# Substitutions in a nanobody modelled against a RelE/ParE family toxin

The target is a bacterial type II toxin-antitoxin system toxin of the RelE/ParE family: MERLPKVVHNRISNRILSLENNPRPKGAKKLSARDEYRLRVGNYRILYTVSDSESAVTIIAVGHRREVYR

The starting nanobody, numbered sequentially along its chain, is: QVQLVESGGGLVQAGGSLRLSCAASGRIDSLLGMGWFRQAQGKEREFVATISLIIDFTYYTNSVKGRFTISRDDATNTVYLQMNSLKPEDTAIYYCAAAKEFTLKLYSDASKYDYWGQGTQVTVSS

Backbone model:
Amino acid sequence: MERLPKVVHNRISNRILSLENNPRPKGAKKLSARDEYRLRVGNYRILYTVSDSESAVTIIAVGHRREVYR
Amino acid sequence: QVQLVESGGGLVQAGGSLRLSCAASGRIDSLLGMGWFRQAQGKEREFVATISLIIDFTYYTNSVKGRFTISRDDATNTVYLQMNSLKPEDTAIYYCAAAKEFTLKLYSDASKYDYWGQGTQVTVSS
């Protein structure tokens, strides 16, 4: 299983968990009309979607910006 | 494209312990979460526990909190369910499940899991 470097792991975890209550924070870039978003944490990216009808946030990918091309 | 194989089930007396294992193979790099569900005879399948593969997050159904612990070993691509203080009502087939996406707040929803194991029987006698 792929693991995040320890130095950035806590920062990424906190950003992901905060999406539960704030799915469209400052710094989120909308990638399409389908409520797909990107957040950056250092050189890492978090790709996710928002479903307002389900009140849910779905994490699609987390990785270094060279490996996450959105 | 992902295979999940459970092991560790069996017969145990009430108050005993078992550890279930779920080994993942195939295209496992895409997995973001894994969990355990169970189904007792004549009942609907129910959520037991989940673990995120990308952040430090676990969650348990209320009836197992404090007795069951979900954990992972990244070197072997294996998720475990340590079951302590077992009760007859824990008797069920236990299924490992894995997800390509991790949906916050809906991690107990079976429809959010893409891959399923064959199940392992756990029987707790009084």

Every structure and binding effect described here is predicted by computation, not measured.

## Round 1: F102D and L104A

The starting design is the first reference. In its CDR3, Phe102 forms a backbone hydrogen bond with target Ile59, while Leu104 forms one with target Val57 and packs against target Ile16, Glu20 and Val57.

The binder carrying F102D and L104A is predicted to fall far short of the reference. No reliable pose emerges, so new contacts cannot be read. Losing hydrophobic bulk and placing a charge near nonpolar residues could both contribute. The pair is dropped.

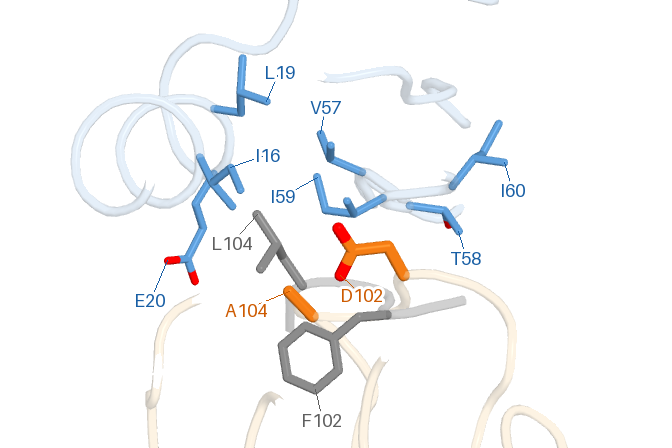
F102D and L104A are laid onto the earlier pose near target Ile16, Glu20, Val57 and Ile59, with old side chains gray, new ones orange and target residues blue. In every panel, a dashed line is a polar contact in that particular model; the text goes by what most predictions agree on, which may be fewer bonds.

## Round 2: K105R

Binder Lys105, in CDR3, rests against target Glu20. Following K105R, predicted binding is essentially unaltered.

Arginine keeps that packing, forms a salt bridge with Glu20 and hydrogen-bonds to target Asn21. These polar bonds may barely repay the cost of displacing water. Lysine stays.

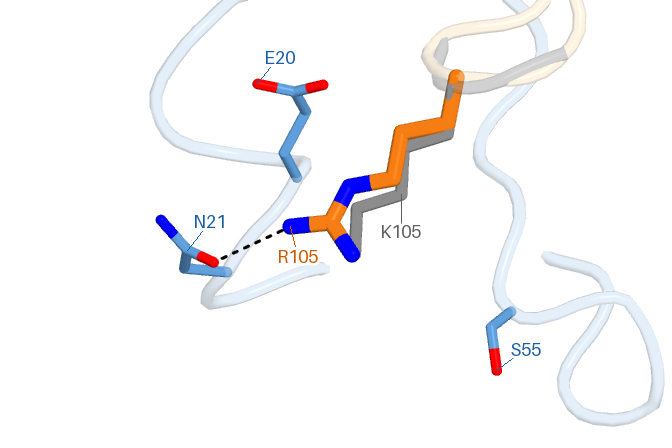
K105R is shown with target Glu20, Asn21 and Ser55.

## Round 3: L53F

Binder Leu53, in CDR2, packs against target Met1. Versus the reference, the L53F variant is predicted to be about as good a binder.

The ring only grazes target Met1 and His9. Binder Asp29 and Ile54 pick up contacts with Met1 as binder Asn77 loses its own, suggesting an even trade around the target's N-terminus. Leucine stays.

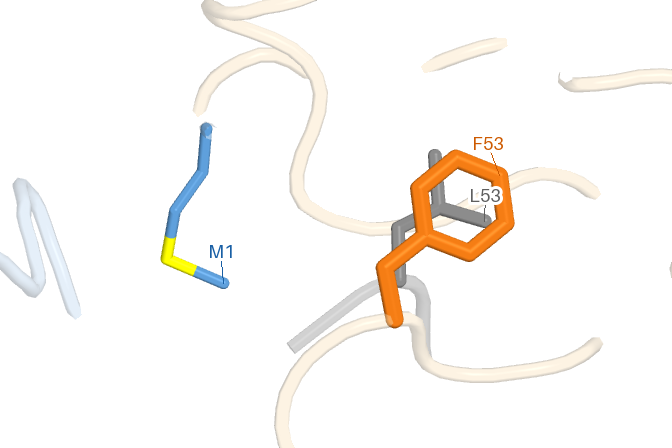
L53F is shown with target Met1.

## Round 4: I54V

Binder Ile54, in CDR2, packs against target Ile59. The I54V variant's affinity is estimated to be higher than that of the reference.

Valine touches target Met1, Ile16 and Val62 instead, while binder Leu53 and Asn77 lose their contacts with Met1. Being one carbon smaller, it may let the loop settle more comfortably against this hydrophobic surface. This variant becomes the reference.

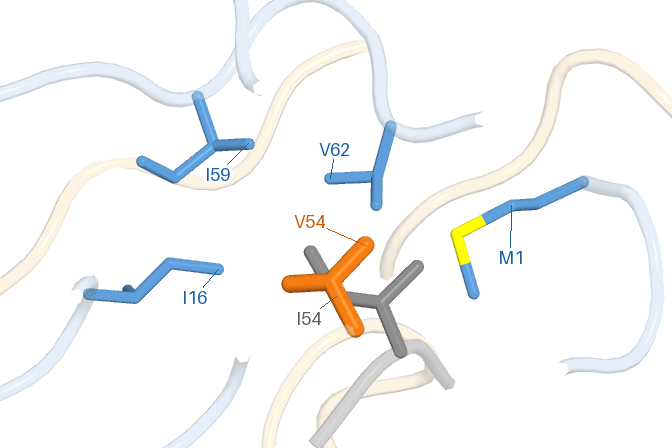
I54V is shown with target Met1, Ile16, Ile59 and Val62.

## Round 5: L104I

Binder Leu104 lies against target Ile16, Glu20 and Val57. The L104I variant is expected to lose affinity.

Isoleucine retains those neighbours and the backbone bond to Val57, so the contacts do not explain the loss. One possibility is that a side chain branching next to the backbone fits this site less well. Leucine stays.

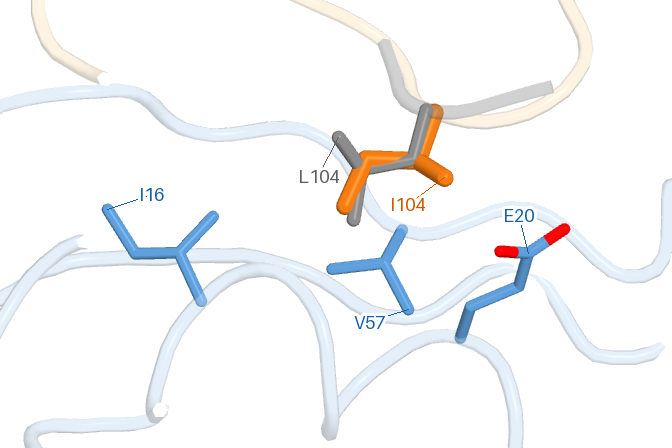
L104I is shown with target Ile16, Glu20 and Val57.

## Round 6: I55P

Binder Ile55, in CDR2, packs against Ser13, Ile16 and Leu17 on the target's helix. The binder carrying I55P is predicted to underperform the reference.

Proline touches the same residues, although binder Asp74 no longer packs against target Arg3. Its short ring may cover the helix less well, or restrict the loop's backbone. Isoleucine stays.

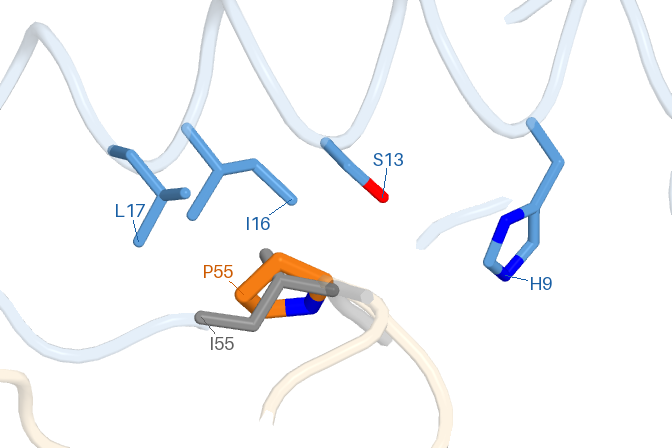
I55P is shown with target His9, Ser13, Ile16 and Leu17.

## Round 7: D29S and F57T

In the current reference, CDR1 Asp29 forms a backbone hydrogen bond with target Met1, and CDR2 Phe57 packs against target Leu17. Following D29S and F57T, predicted binding is enhanced.

Neither new residue holds a steady contact, so direct interactions do not account for the gain. Small polar side chains might let the loops seat better, but neither substitution is tested alone. Both enter the new reference.

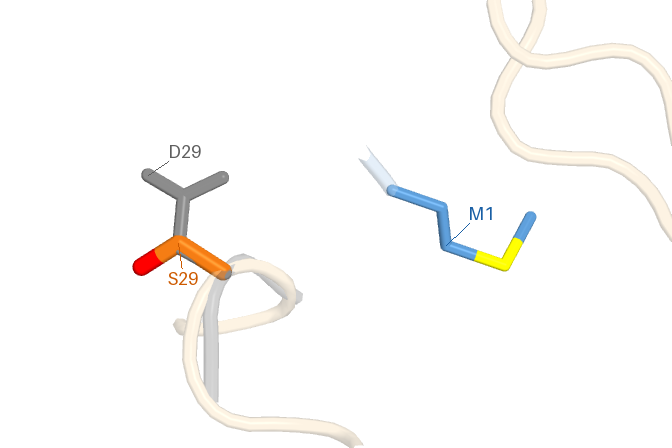
D29S is shown with target Met1.

## Round 8: L32F

Binder Leu32, in CDR1, packs against Ile59 and Ile60 on a target strand. Versus the reference, the L32F variant is predicted to be the weaker binder.

Phenylalanine additionally reaches target Ala61, but CDR2 pays for it. Binder Val54 leaves target Val62, Ile55 loses a backbone hydrogen bond to target His9, and Asp56 loses a salt bridge with target Arg3. The ring probably crowds the neighbouring loop, and leucine stays.

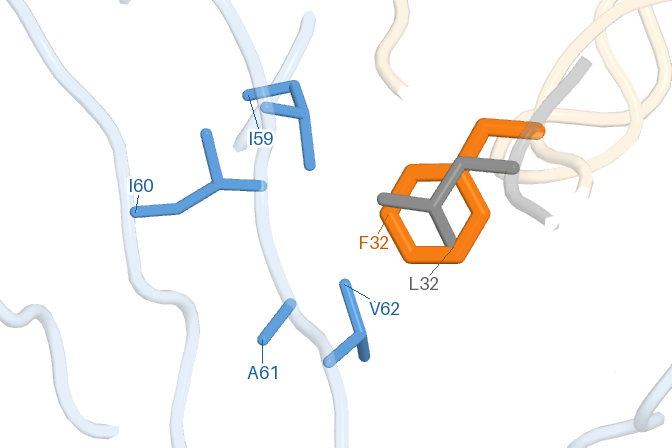
L32F is shown with target Ile59, Ile60, Ala61 and Val62.

## Round 9: S30R and L53F

Binder Ser30, in CDR1, has no steady target contact, and Leu53 packs against target Met1 in this reference. With S30R and L53F, affinity is estimated to be close to that of the reference.

Arg30 finds no lasting partner, and Phe53 only brushes Met1. Binder Asp56 gains packing on target His9, while Val54 loses target Val62 and Ile55 loses its bond to His9. These shifts seem to cancel, and neither substitution is kept.

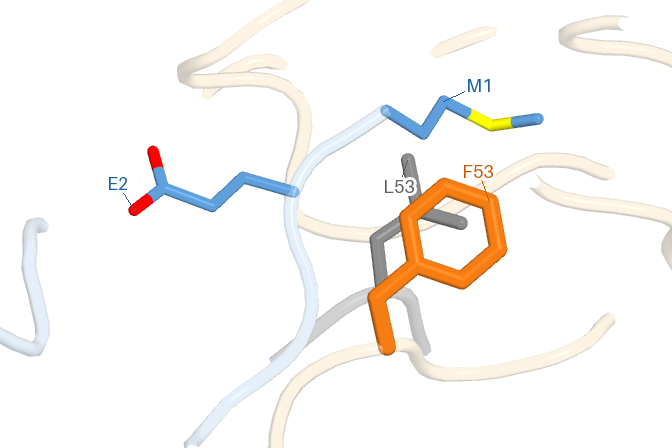
L53F is shown with target Met1 and Glu2.

## Round 10: L53F and F102Y

Binder Leu53 touches target Met1, and Phe102 bonds through its backbone to target Ile59. The variant with L53F and F102Y is expected to keep the affinity of the reference.

Tyr102 preserves that bond, which plausibly leaves the added hydroxyl unimportant. Backbone bonding to target His9 moves from binder Ile55 to Phe53 and Val54, and packing on target Val62 and Glu20 is reduced. The reference stands.

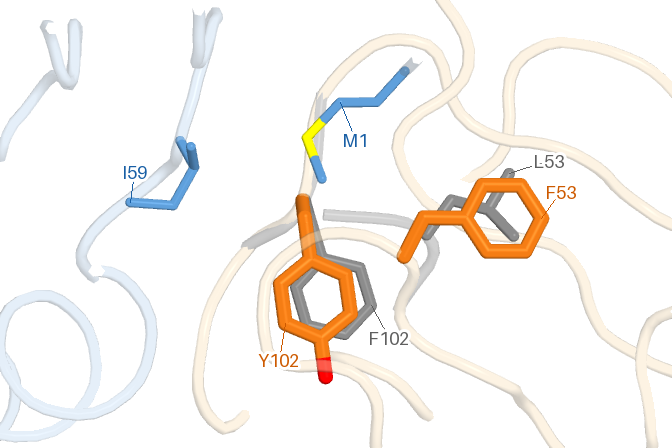
L53F and F102Y are shown with target Met1 and Ile59.

## Round 11: L104V and K105L

Binder Leu104 packs against target Ile16, Glu20 and Val57, and Lys105 against Glu20. The binder carrying L104V and K105L is predicted to underperform the reference by a wide margin.

Val104 keeps its backbone bond but no longer reaches Ile16. Leu105 still touches Glu20, without a positive charge to complement it. Either could matter, and new packing of binder Thr103 on target Thr58 apparently does not compensate. Both are dropped.

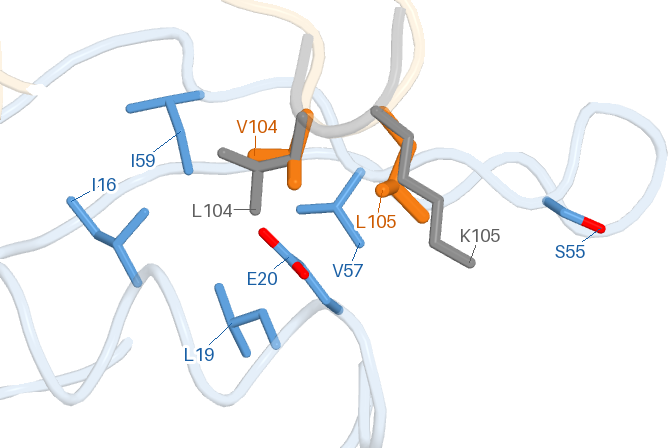
L104V and K105L are shown with target Ile16, Glu20, Val57 and their neighbours.

## Round 12: E101R and K105R

In CDR3, Glu101 packs against target Thr58 and Ile60, and Lys105 against target Glu20. Following E101R and K105R, predicted binding is about the same.

Arg101 keeps the packing despite the reversed charge, suggesting that its aliphatic stem is what counts. Arg105 hydrogen-bonds to target Asn21 and the Glu20 backbone, again without evident benefit. Neither is kept.

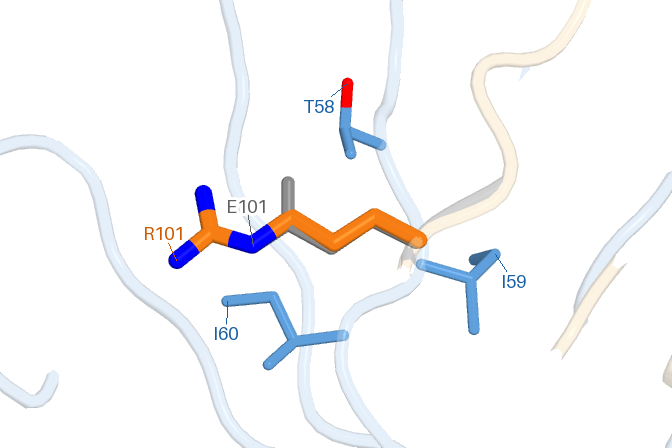
E101R is shown with target Thr58, Ile59 and Ile60.

## Round 13: L32V and I55Y

Binder Leu32 packs against target Ile59 and Ile60, while Ile55 covers target Ser13, Ile16 and Leu17 and bonds to His9. Versus the reference, the variant with L32V and I55Y is predicted to be a much weaker binder.

Val32 scarcely reaches the strand, Tyr55 loses Leu17, and binder Leu106 lifts off target Glu54 and Ala56. Valine may be too short and tyrosine too bulky, though their effects cannot be separated. Both are dropped.

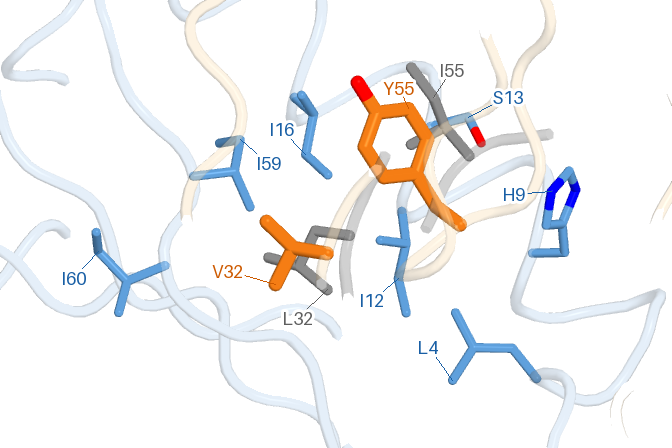
L32V and I55Y are shown with target His9, Ser13, Ile16, Ile59, Ile60 and their neighbours.

## Round 14: L104I

This substitution returns on the current reference, where Leu104 still contacts target Ile16, Glu20 and Val57. The L104I variant's affinity is estimated to be lower than that of the reference.

Isoleucine keeps the backbone bond to Val57 but this time loses its packing there. Together with round 5, this suggests that shape matters here beyond hydrophobicity. Leucine stays.

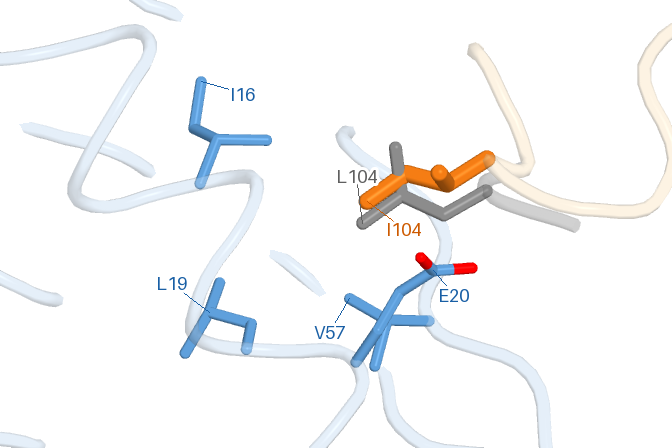
L104I is shown with target Ile16, Leu19, Glu20 and Val57.

## Round 15: L53F

Binder Leu53, which packs against target Met1, is now replaced alone on the current reference. The L53F variant is expected to hold roughly the same affinity.

Phe53 gives up Met1. As in round 10, it and Val54 take over backbone bonding to target His9 from Ile55. The loop seems to have comparable alternative arrangements, and leucine stays.

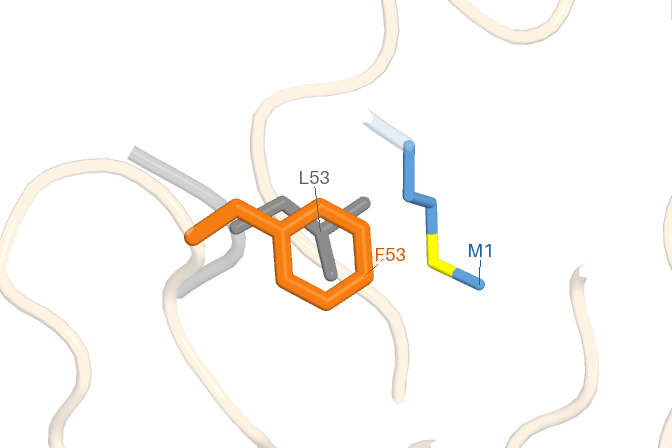
L53F is shown with target Met1.

## Round 16: L53I and F102L

Binder Leu53 rests on target Met1, and Phe102 pairs its backbone with target Ile59. The binder carrying L53I and F102L is predicted to bind less well than the reference.

Ile53 has no steady contact, whereas Leu102 keeps the backbone bond and adds packing on Ile59. Further along CDR3, Leu106 loses target Glu54 and Ala56. The aromatic ring may help position that loop, but the change at 53 could equally be responsible. Neither is kept.

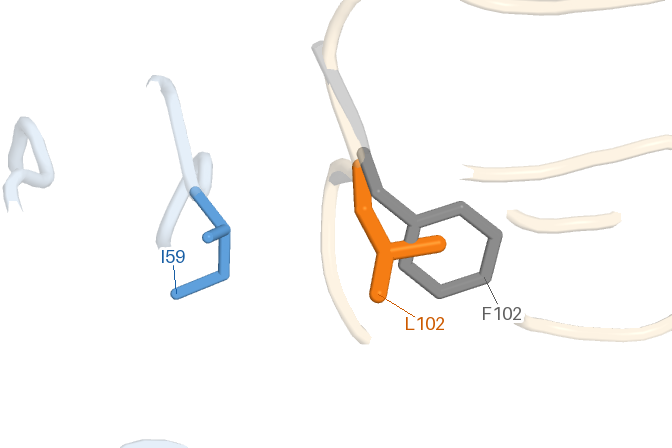
F102L is shown with target Ile59.

## Round 17: Y59D and L106I

CDR2 Tyr59 lightly touches target Leu17, and CDR3 Leu106 packs against target Glu54 and Ala56. Following Y59D and L106I, predicted binding is greatly reduced.

Asp59 makes no steady contact, Ile106 retains only Ala56, and binder Lys112 loses its salt bridge with Glu54. A loosened hold on Glu54 is a plausible cause, although removing the tyrosine may also unsettle the binder. Both are dropped.

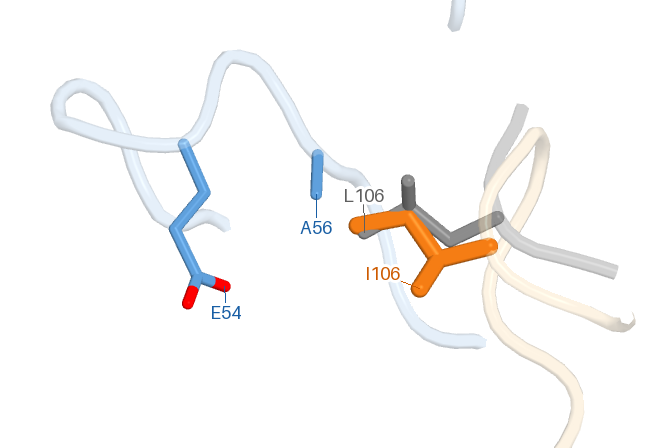
L106I is shown with target Glu54 and Ala56.

## Round 18: K112H

Binder Lys112, in CDR3, forms a salt bridge with target Glu54. Versus the reference, the K112H variant is predicted to be the weaker binder.

Histidine makes no steady contact, and binder Lys105 also slips off target Glu20. Shorter and mostly uncharged at neutral pH, histidine probably cannot replace the ion pair. Lysine stays.

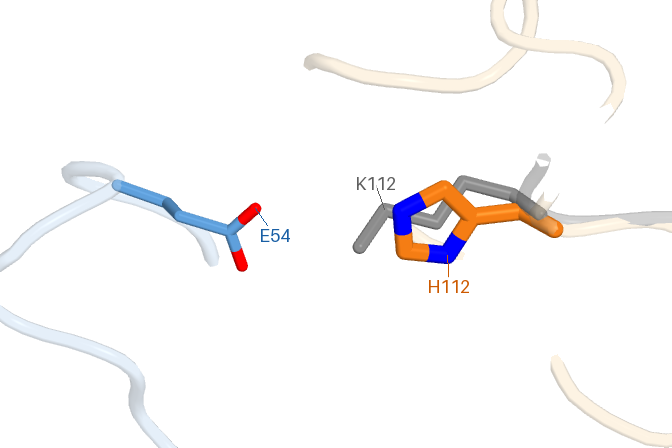
K112H is shown with target Glu54.

## The final design

The best design is the reference from round 7, carrying D29S, I54V and F57T. It is predicted to bind far better than the starting nanobody, with moderate confidence in the modelled interface.

Its sequence is: QVQLVESGGGLVQAGGSLRLSCAASGRISSLLGMGWFRQAQGKEREFVATISLVIDTTYYTNSVKGRFTISRDDATNTVYLQMNSLKPEDTAIYYCAAAKEFTLKLYSDASKYDYWGQGTQVTVSS

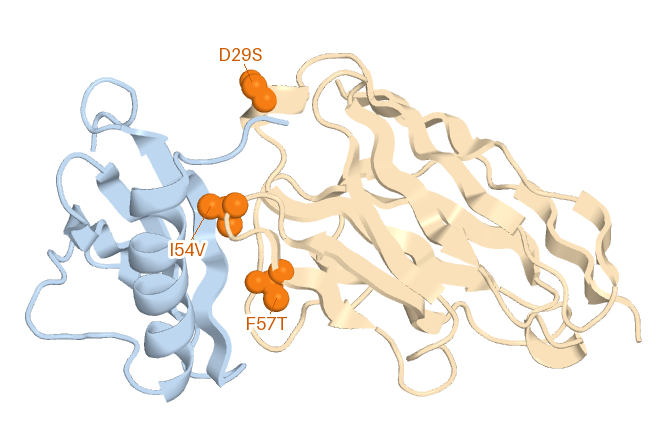
The final complex shows the target in pale blue, the binder in pale orange and the side chains that differ from the start as orange spheres.

## What this target wants from a binder

The predictions favor a CDR3 that pairs with the target's strand, through backbone bonds from binder positions 102 and 104 to target Ile59 and Val57, with binder Thr103 bonding to target Thr58. Leucine is the preferred residue at 104, where it spans helix and strand. Phenylalanine or tyrosine suits 102, and a long, positive side chain suits 112, opposite target Glu54. Lysine and arginine serve equally at 105. Leucine at 106 appears worth keeping, though it is never changed alone.

In the other loops, the predictions favor carefully sized aliphatic residues: leucine at 32 against target Ile59 and Ile60, valine at 54 near target Val62, and isoleucine at 55 on the helix. Serine at 29 and threonine at 57 are favored as a pair. Binder Asp56 and Asp74 form salt bridges with target Arg3, but their importance is untested. Position 53 tolerates phenylalanine, and 30 and 101 tolerate arginine in the combinations tried.

The predictions argue against isoleucine or smaller residues at 104, phenylalanine at 32, proline at 55 and histidine at 112. The pairings of L32V with I55Y, L53I with F102L, and Y59D with L106I are also disfavored. Against this target, side-chain shape appears to be a better guide than added contacts.